The site on the SseB protein N-terminal domain-containing protein from Pseudomonadota posed a problem of mixed chemistry. Aspartates and glutamates, which are costly to strip of water, lay among nonpolar side chains, and an antibody Fv had to accommodate both. The structures and binding changes described here all came from computational prediction, and none was measured at the bench.

Target sequence: MTATEARNELEAKILEAQEGRITSDDLLQTLMGSQVFMPVQDEKAPVLNVQRSTRAQPLVLSAEEGTPILVLFSSPERAKPFLVDYPGFTGGILESFKWVLQNMGSGYGIMLNPDSEVGFDMEPETVQDLIRQLADSETQH

Starting Fv: VH: QVQLVQSGAEVKKPGSSVKVSCKASGGHFEDYGYHWVRQAPGQGLEWIGRIQVSLDKTNYNQKFKGRATITADKSTSTAYMELSSLRSEDTAVYYCARSYILNTSYFDYWGQGTLVTVSS VL: QIQLTQSPSSLSASVGDRVTITCSASSSVRQIYWYQQKPGKAPKAWIYYTSRLASGVPSRFSGSGSGTDYTLTISSLQPEDFATYYCQQYSAGQWTFGGGTKVEIK

Modelled complex:
């Protein structure tokens, strides 16, 4: 019985990086070419307010000091055990990781597959570097 | 196999500085942050600061009031910590420890420690 | 900056006893990490992510908690468990340790 089993190329690279067989840059380049699952929920409205927005809200956690952490998964199946504790998050968006960087602003960290042996975290500065790299490649003439 | 090998013990006078080295092997140096943690005799662990090598970014415990300077040399895979204006309460074992850039919250390997004794 | 308070600061117990060490944070944290340190040695990673045992850690160790209150439990104390245990957290570019709990075997 294996304790951890990779289900796709991203997860295989995560395991390789954890074992020191590839660099963090190699893993991050794989991530830049990957799809990720981003859990979302509908925006909540007051019970008595008849105006209603259906805009989706991503799952964002924070440390007590207020640093936002965007929660992503390598597949919807990896999200299921974690989302048991977040019942309002019944669906999500399967998008490229590049799309996430282009649409979620800045100043956040990322947890990918939290609490999983095929997971990792990024400090906000690492995320910002990736955002900068992506922006530079898009404005190249 | 991962190793963090630190420089040897030092005896220093109050008011002087000490620079401790931590040579890393068994991994890609730029994938890690290198932290300095000290332990005074009979006391607990105290985080001093770190450098994230690939980002060339440092963070310090405010307690050290700019007395600590942490650097890294990619060409020798060595991290350094310099502590200035030494006082007797700086007598401690100084450890280096590392964290993976993509799992920064905790330390996976520690150096053997460097005893720094500050006495008149 | 988040402060971690460990209790007790030291304890003595007999082989086979159940031992519980607490780590309380001054404000909510997401995860606590535990280290074991034997006299004259560097600390070793012991428990990651609150409850995940590091490689080679005996199954008599467990970790639990959330928010501000976390524990390390040894279900049946063994002579080799004589050590000092430290909790640690990371938040906002700062890494902090608890004051340690020294476990002595009677």
């Amino acid at each position: 019985m294996t304790a951890t089993e990779a289900r796709n190329e991203l997860e295989a690279k995560i395991l390789e990086a954890q074992e020191g067989r590839i660099t963090s840059d190699d893993l991050l380049q794989t991530l830049m070419g990957s799809q990720v699952f981003m859990p979302v929920q509908d925006e909540k409205a007051p019970v008595l307010n008849v105006q209603r927005s259906t805009r989706a809200q991503p799952l964002v956690l924070s440390a007590e000091e207020g640093t936002p952490i965007l929660v992503l998964f390598s597949s919807p199946e990896r999200a299921k055990p974690f989302l048991v504790d977040y019942p309002g998050f019944t669906g999500g968006i399967l998008e490229s990781f590049k799309w996430v960087l282009q649409n979620m602003g800045s100043g956040y960290g990322i947890m990918l597959n939290p609490d999983s042996e095929v997971g990792f975290d990024m400090e906000p500065e690492t995320v910002q570097d990736l955002i900068r790299q992506l922006a530079d490649s898009e404005t190249q003439h | 196999q991962v190793q963090l090998v630190q420089s040897g013990a030092e005896v220093k006078k109050p008011g002087s500085s000490v620079k401790v080295s931590c040579k890393a092997s068994g991994g890609h140096f730029e994938d890690y942050g290198y932290h300095w943690v000290r332990q005074a005799p009979g006391q607990g662990l105290e985080w001093i600061g770190r450098i994230q090598v690939s980002l060339d970014k440092t963070n310090y415990n405010q307690k050290f009031k700019g007395r600590a300077t942490i650097t890294a040399d990619k060409s020798t895979s060595t991290a350094y910590m310099e502590l200035s204006s030494l006082r007797s309460e700086d007598t401690a074992v100084y450890y280096c420890a590392r964290s993976y850039i993509l799992n920064t919250s905790y330390f996976d390997y520690w150096g053997q420690g460097t005893l720094v004794t500050v006495s008149s | 900056q988040i402060q971690l308070t460990q209790s007790p600061s030291s304890l003595s117990a007999s082989v086979g006893d159940r031992v519980t060490i607490t780590c309380s944070a001054s404000s909510s944290v997401r995860q606590i990490y535990w280290y074991q340190q034997k006299p004259g040695k560097a600390p070793k990673a012991w428990i990651y992510y609150t409850s995940r045992l590091a490689s080679g850690v005996p199954s008599r160790f467990s970790g639990s908690g959330s928010g501000t209150d976390y524990t390390l439990t040894i279900s049946s104390l063994q002579p080799e468990d004589f050590a000092t245990y430290y909790c640690q957290q990371y938040s906002a570019g700062q890494w902090t340790f608890g004051g340690g709990t020294k476990v002595e075997i009677k």

Numbering runs sequentially along each chain. Antibody residues are marked heavy or light, and all others belong to the target. Each candidate was made from the baseline, the best design at that point.

Heavy L102R left predicted binding about the same and was not kept. This CDR-H3 leucine had rested against target S24, L27, L28 and F120, with its backbone hydrogen-bonded to that of D121. Arginine preserved the backbone bond and the L28 and F120 contacts, and it hydrogen-bonded to S24, while heavy D31 and heavy Y100 loosened their hold on that serine. Gains and losses may have cancelled.

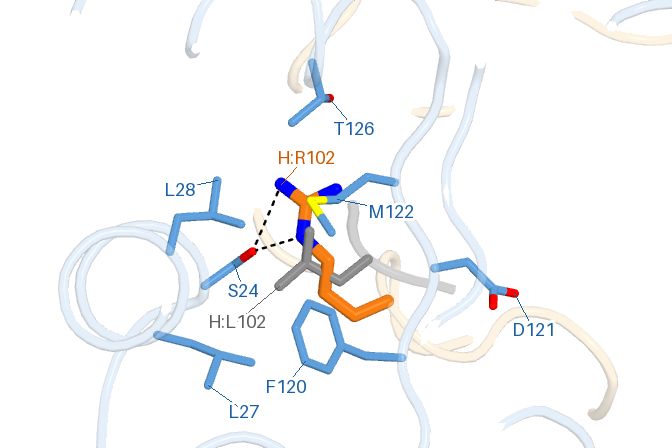
Heavy L102R, with the old side chain in gray, the new one in orange, and target residues including S24, L28 and F120 in blue. These views use one predicted model apiece and draw its polar contacts as dashes; the text follows the consensus of the predictions, so the two can differ.

Heavy N103T came out far behind in the prediction. The CDR-H3 asparagine had only grazed target G119, F120 and D121, yet with threonine the antibody could not be placed reliably. Such faint contacts did not explain the loss, though branching close to the backbone may have disturbed the loop.

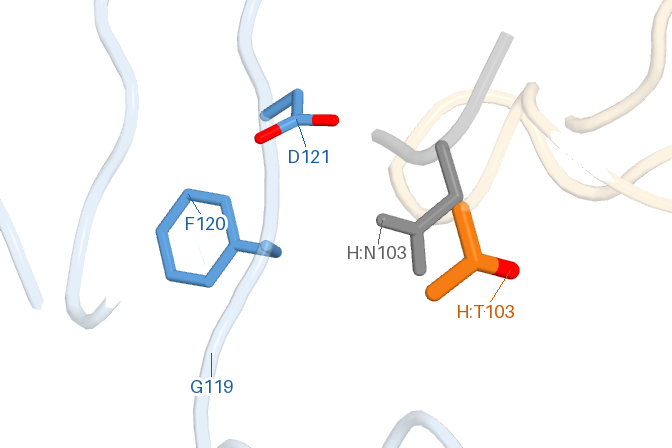
Heavy N103T beside target G119, F120 and D121.

Heavy Q52R was predicted to weaken binding sharply. The glutamine, in CDR-H2, had just brushed target E123, and the mutant gave no dependable complex. Despite the acid nearby, there may have been too little room for arginine.

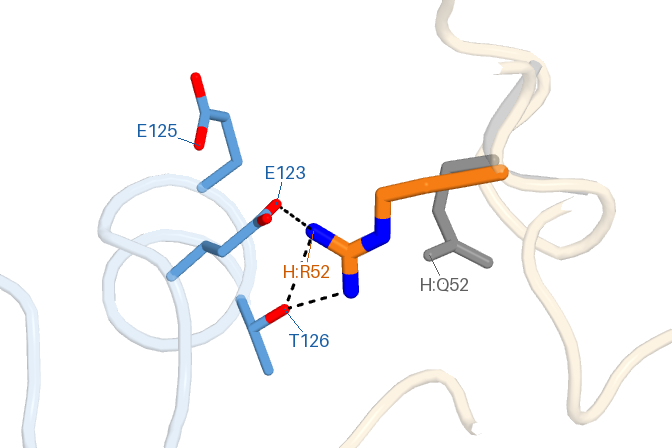
Heavy Q52R with target E123, E125 and T126.

With heavy R50Y, predicted binding was weaker. A salt bridge from CDR-H2 to target E123 became a hydrogen bond, and the antibody shifted. Light A92 reached E64, but heavy K57 lost its packing against E125, as did heavy T104 against E123. A neutral hydroxyl seemed an incomplete substitute for the charge.

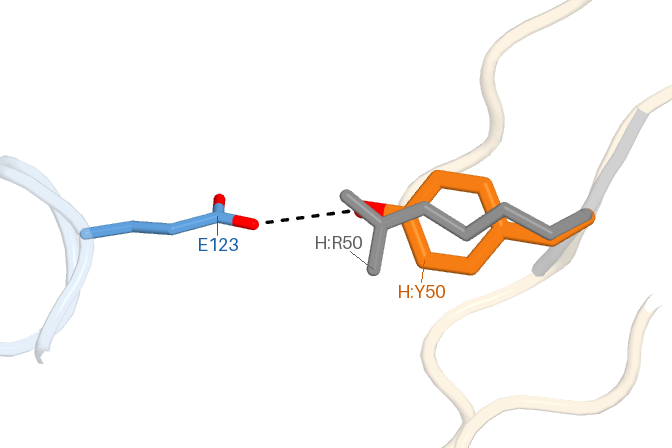
Heavy R50Y and target E123, with the old binder laid onto the new pose.

Heavy Y100F finished level in the prediction, so tyrosine stayed. Either ring in this CDR-H3 position lay against target A17 and S24, suggesting that the hydroxyl added little.

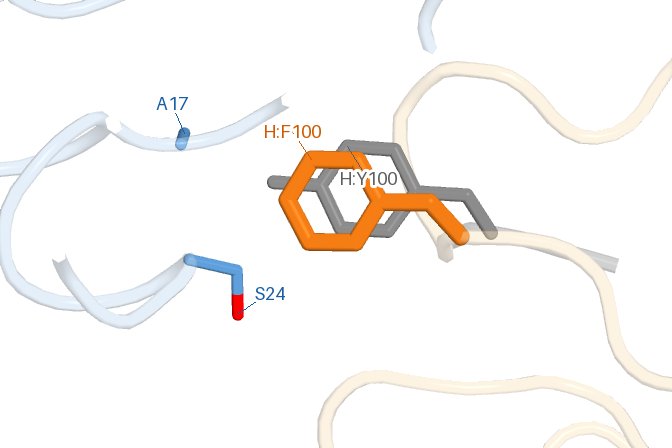
Heavy Y100F beside target A17 and S24.

The heavy R50N candidate was expected to be a much weaker binder. It gave up the arginine that paired with target E123, and its placement became uncertain. Asparagine is neutral like tyrosine but shorter, so it may have been unable to supply even a hydrogen bond across that gap.

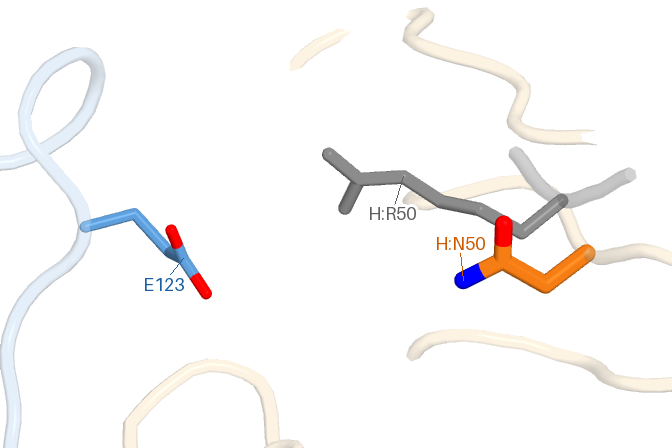
Heavy R50N with target E123.

Heavy L102K was expected to hurt badly. No trustworthy arrangement emerged once lysine replaced the leucine against target L27, L28 and F120. Positive charge alone could not be the cause, since arginine had been tolerated. Perhaps lysine's compact charge was harder to bury there than arginine's flat, spread-out one.

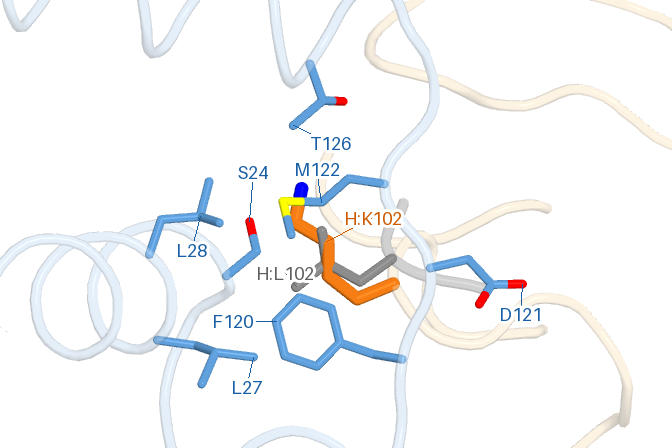
Heavy L102K among target S24, L27, L28, F120 and D121.

Light R52I made no appreciable difference to predicted binding and was set aside. The CDR-L2 arginine's salt bridge to target E117 disappeared, but isoleucine still touched E117 and also reached M1. Light Q31 and light Y49 settled against D115, while heavy T104 left E123. Either the salt bridge was worth little or the new packing made up for it.

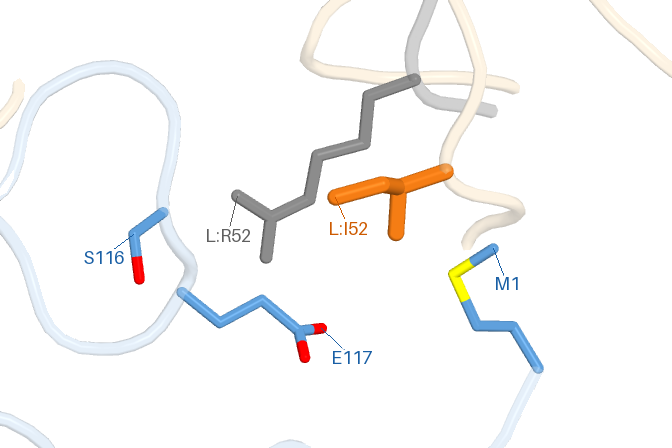
Light R52I with target M1, S116 and E117.

Light R52K also tied with the baseline in the prediction. Lysine reproduced both the packing and the salt bridge at target E117, as suits a conservative exchange. The starting Fv remained the baseline.

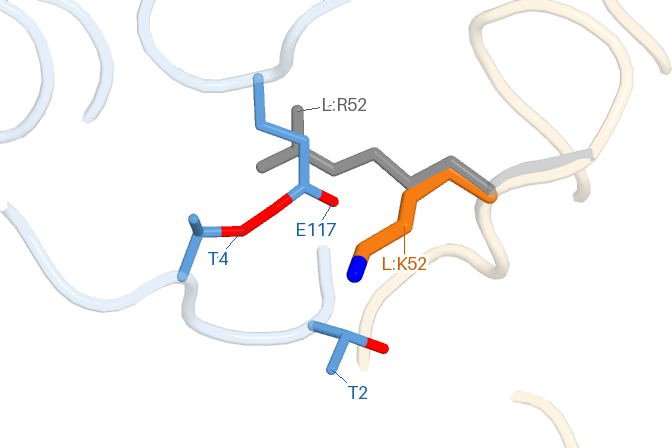
Light R52K near target T2, T4 and E117, with the old binder laid onto the new pose.

Predicted binding was far weaker with light R30E. This CDR-L1 arginine had leaned on target M111 and paired with D115, whereas the glutamate version found no reliable fit. Repulsion between the new carboxylate and the acidic surface was a likely cause.

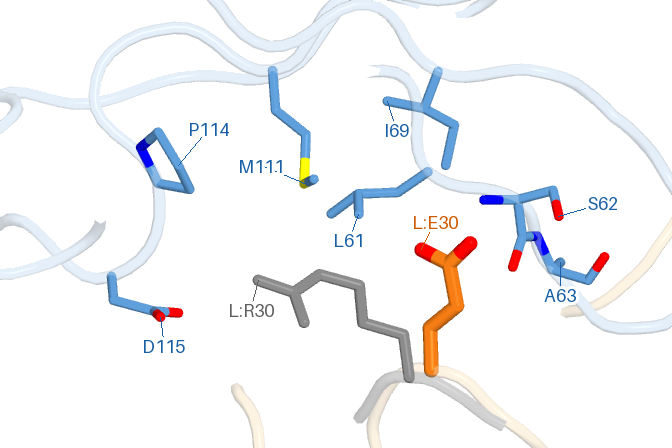
Light R30E laid onto the earlier design's pose, near target L61, M111 and D115.

Light Q31R was predicted to strengthen binding greatly and became the baseline. Glutamine at this CDR-L1 position had scarcely reached target D115. Arginine formed salt bridges with D115 and D121, and light I2 gained contact with E64. A long side chain ending in a broad, positive group appeared well suited to spanning these acids.

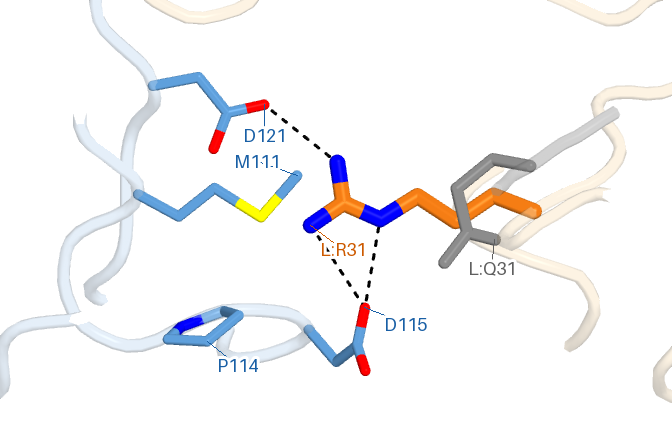
Light Q31R with target M111, P114, D115 and D121.

Heavy N103Q came out ahead in the prediction and was carried forward with light Q31R. Asparagine had skimmed target G119, F120 and D121, and glutamine merely skimmed D121, so the contacts offered no explanation. Both are amides without threonine's branch near the backbone, which may have mattered for the shape of CDR-H3.

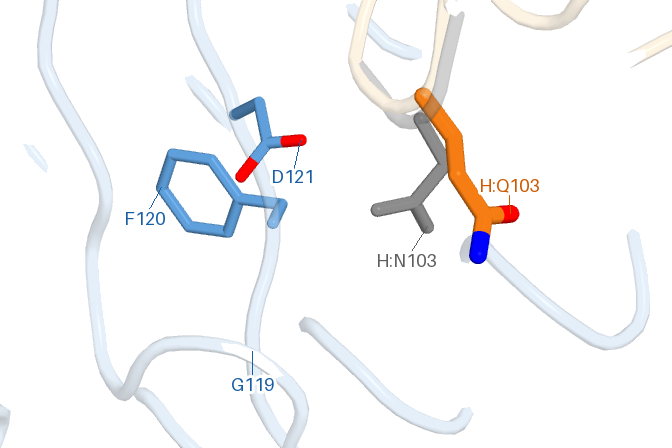
Heavy N103Q beside target G119, F120 and D121.

Light R31N fell far behind this new baseline in the prediction. The arginine had been lying against target M111 while bridging D115 and D121. Asparagine managed only a glancing contact with D115, and light Y49 lost its packing there too. Like the original glutamine, it presumably lacked the charge and reach for this spot.

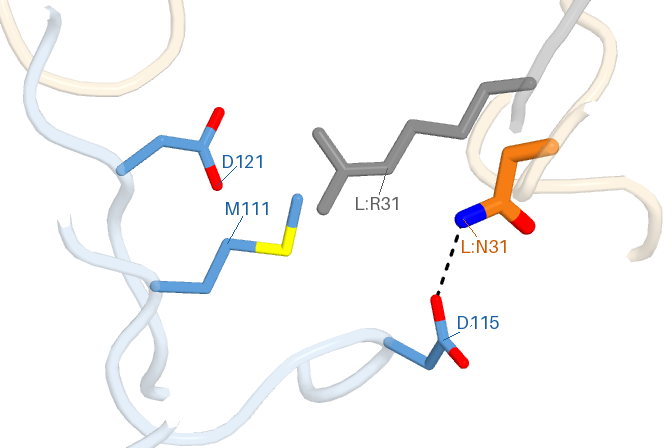
Light R31N with target M111, D115 and D121.

Light R31A was predicted to weaken binding severely. Alanine gave up the contacts with target M111, D115 and D121 and made no lasting ones of its own. This supported the idea that the arginine's own interactions, more than the removal of glutamine, had produced the earlier gain.

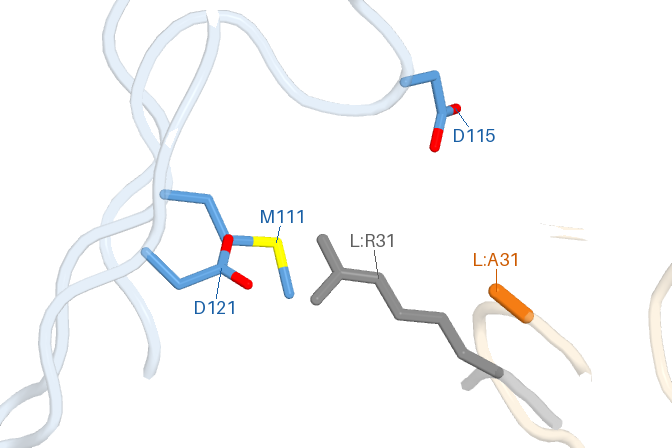
Light R31A with target M111, D115 and D121.

Light R30E, tried again on the updated baseline, was once more expected to hurt greatly. By now light R30 no longer paired with target D115, instead lying against L61 and M111 and hydrogen-bonding to the S62 backbone. Glutamate again left the complex poorly defined. The cost therefore seemed to extend beyond a broken salt bridge, perhaps to lost packing and an added negative charge near the target's acids.

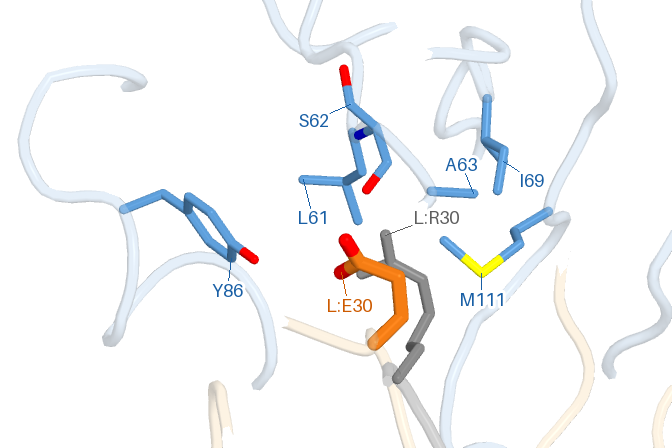
Light R30E among target L61, S62, A63, I69 and M111.

Heavy L102D made predicted binding much weaker. Leucine had covered target L27, L28 and F120 and held the backbone bond to D121, but aspartate yielded no credible docking. A short, charged side chain was probably a poor match for a nonpolar patch bordered by acids.

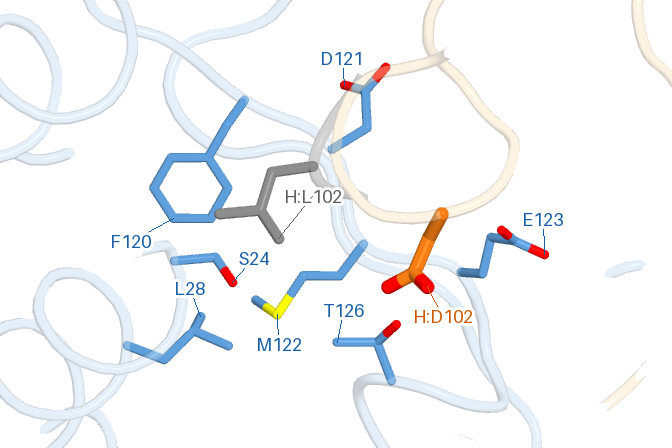
Heavy L102D laid onto the earlier design's pose, near target L28, F120 and D121.

Heavy T104P was expected to help and was kept. Proline sat against target E123, as threonine had, and light Y90 now packed there too. Because its ring restricts the backbone, proline may have steadied CDR-H3 in a shape that fitted the site.

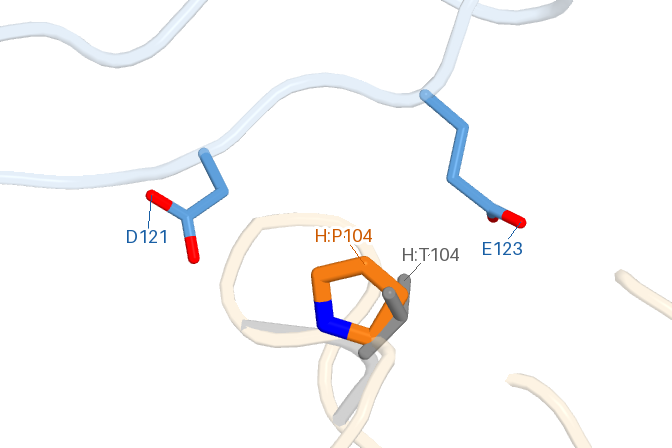
Heavy T104P beside target D121 and E123.

The best design combined light Q31R, heavy N103Q and heavy T104P, and it was expected to be a far stronger binder than the starting Fv. Its interface was modelled with confidence.

Final Fv: VH: QVQLVQSGAEVKKPGSSVKVSCKASGGHFEDYGYHWVRQAPGQGLEWIGRIQVSLDKTNYNQKFKGRATITADKSTSTAYMELSSLRSEDTAVYYCARSYILQPSYFDYWGQGTLVTVSS VL: QIQLTQSPSSLSASVGDRVTITCSASSSVRRIYWYQQKPGKAPKAWIYYTSRLASGVPSRFSGSGSGTDYTLTISSLQPEDFATYYCQQYSAGQWTFGGGTKVEIK

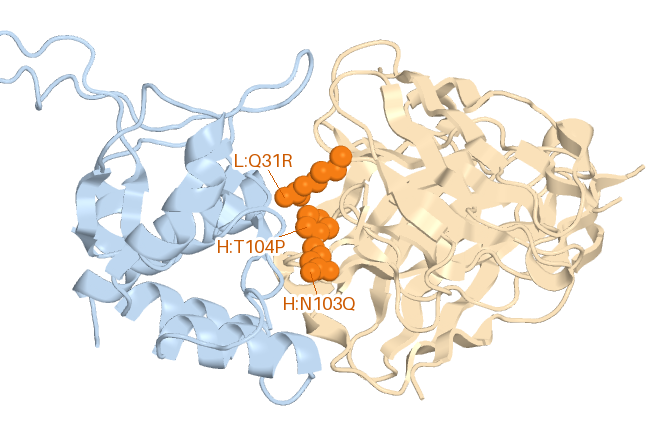
The whole final complex, with the target in pale blue, the binder in pale orange and the side chains that differ from the start as orange spheres.

Overall, the predictions favored positive charge at particular places: arginine at light 31 to span target D115 and D121, and arginine at heavy 50 to pair with E123. They also favored arginine over glutamate at light 30, which ended up against L61. In CDR-H3, leucine at heavy 102 suited the L27, L28 and F120 patch while its backbone bonded to D121, though arginine was tolerated. Beside it, glutamine was preferred at heavy 103 and proline at heavy 104. There was more freedom at heavy 100, which accepted phenylalanine, and at light 52, which accepted lysine or isoleucine.

The predictions argued against acids at light 30 or heavy 102, the neutral replacements tried at light 31 and heavy 50, and threonine at heavy 103. Nor did they reward positive charge everywhere: arginine at heavy 52 and lysine at heavy 102 were both expected to hurt badly. On this acidic surface, added charge appeared to help only where the side chain had the room and reach to meet a carboxylate.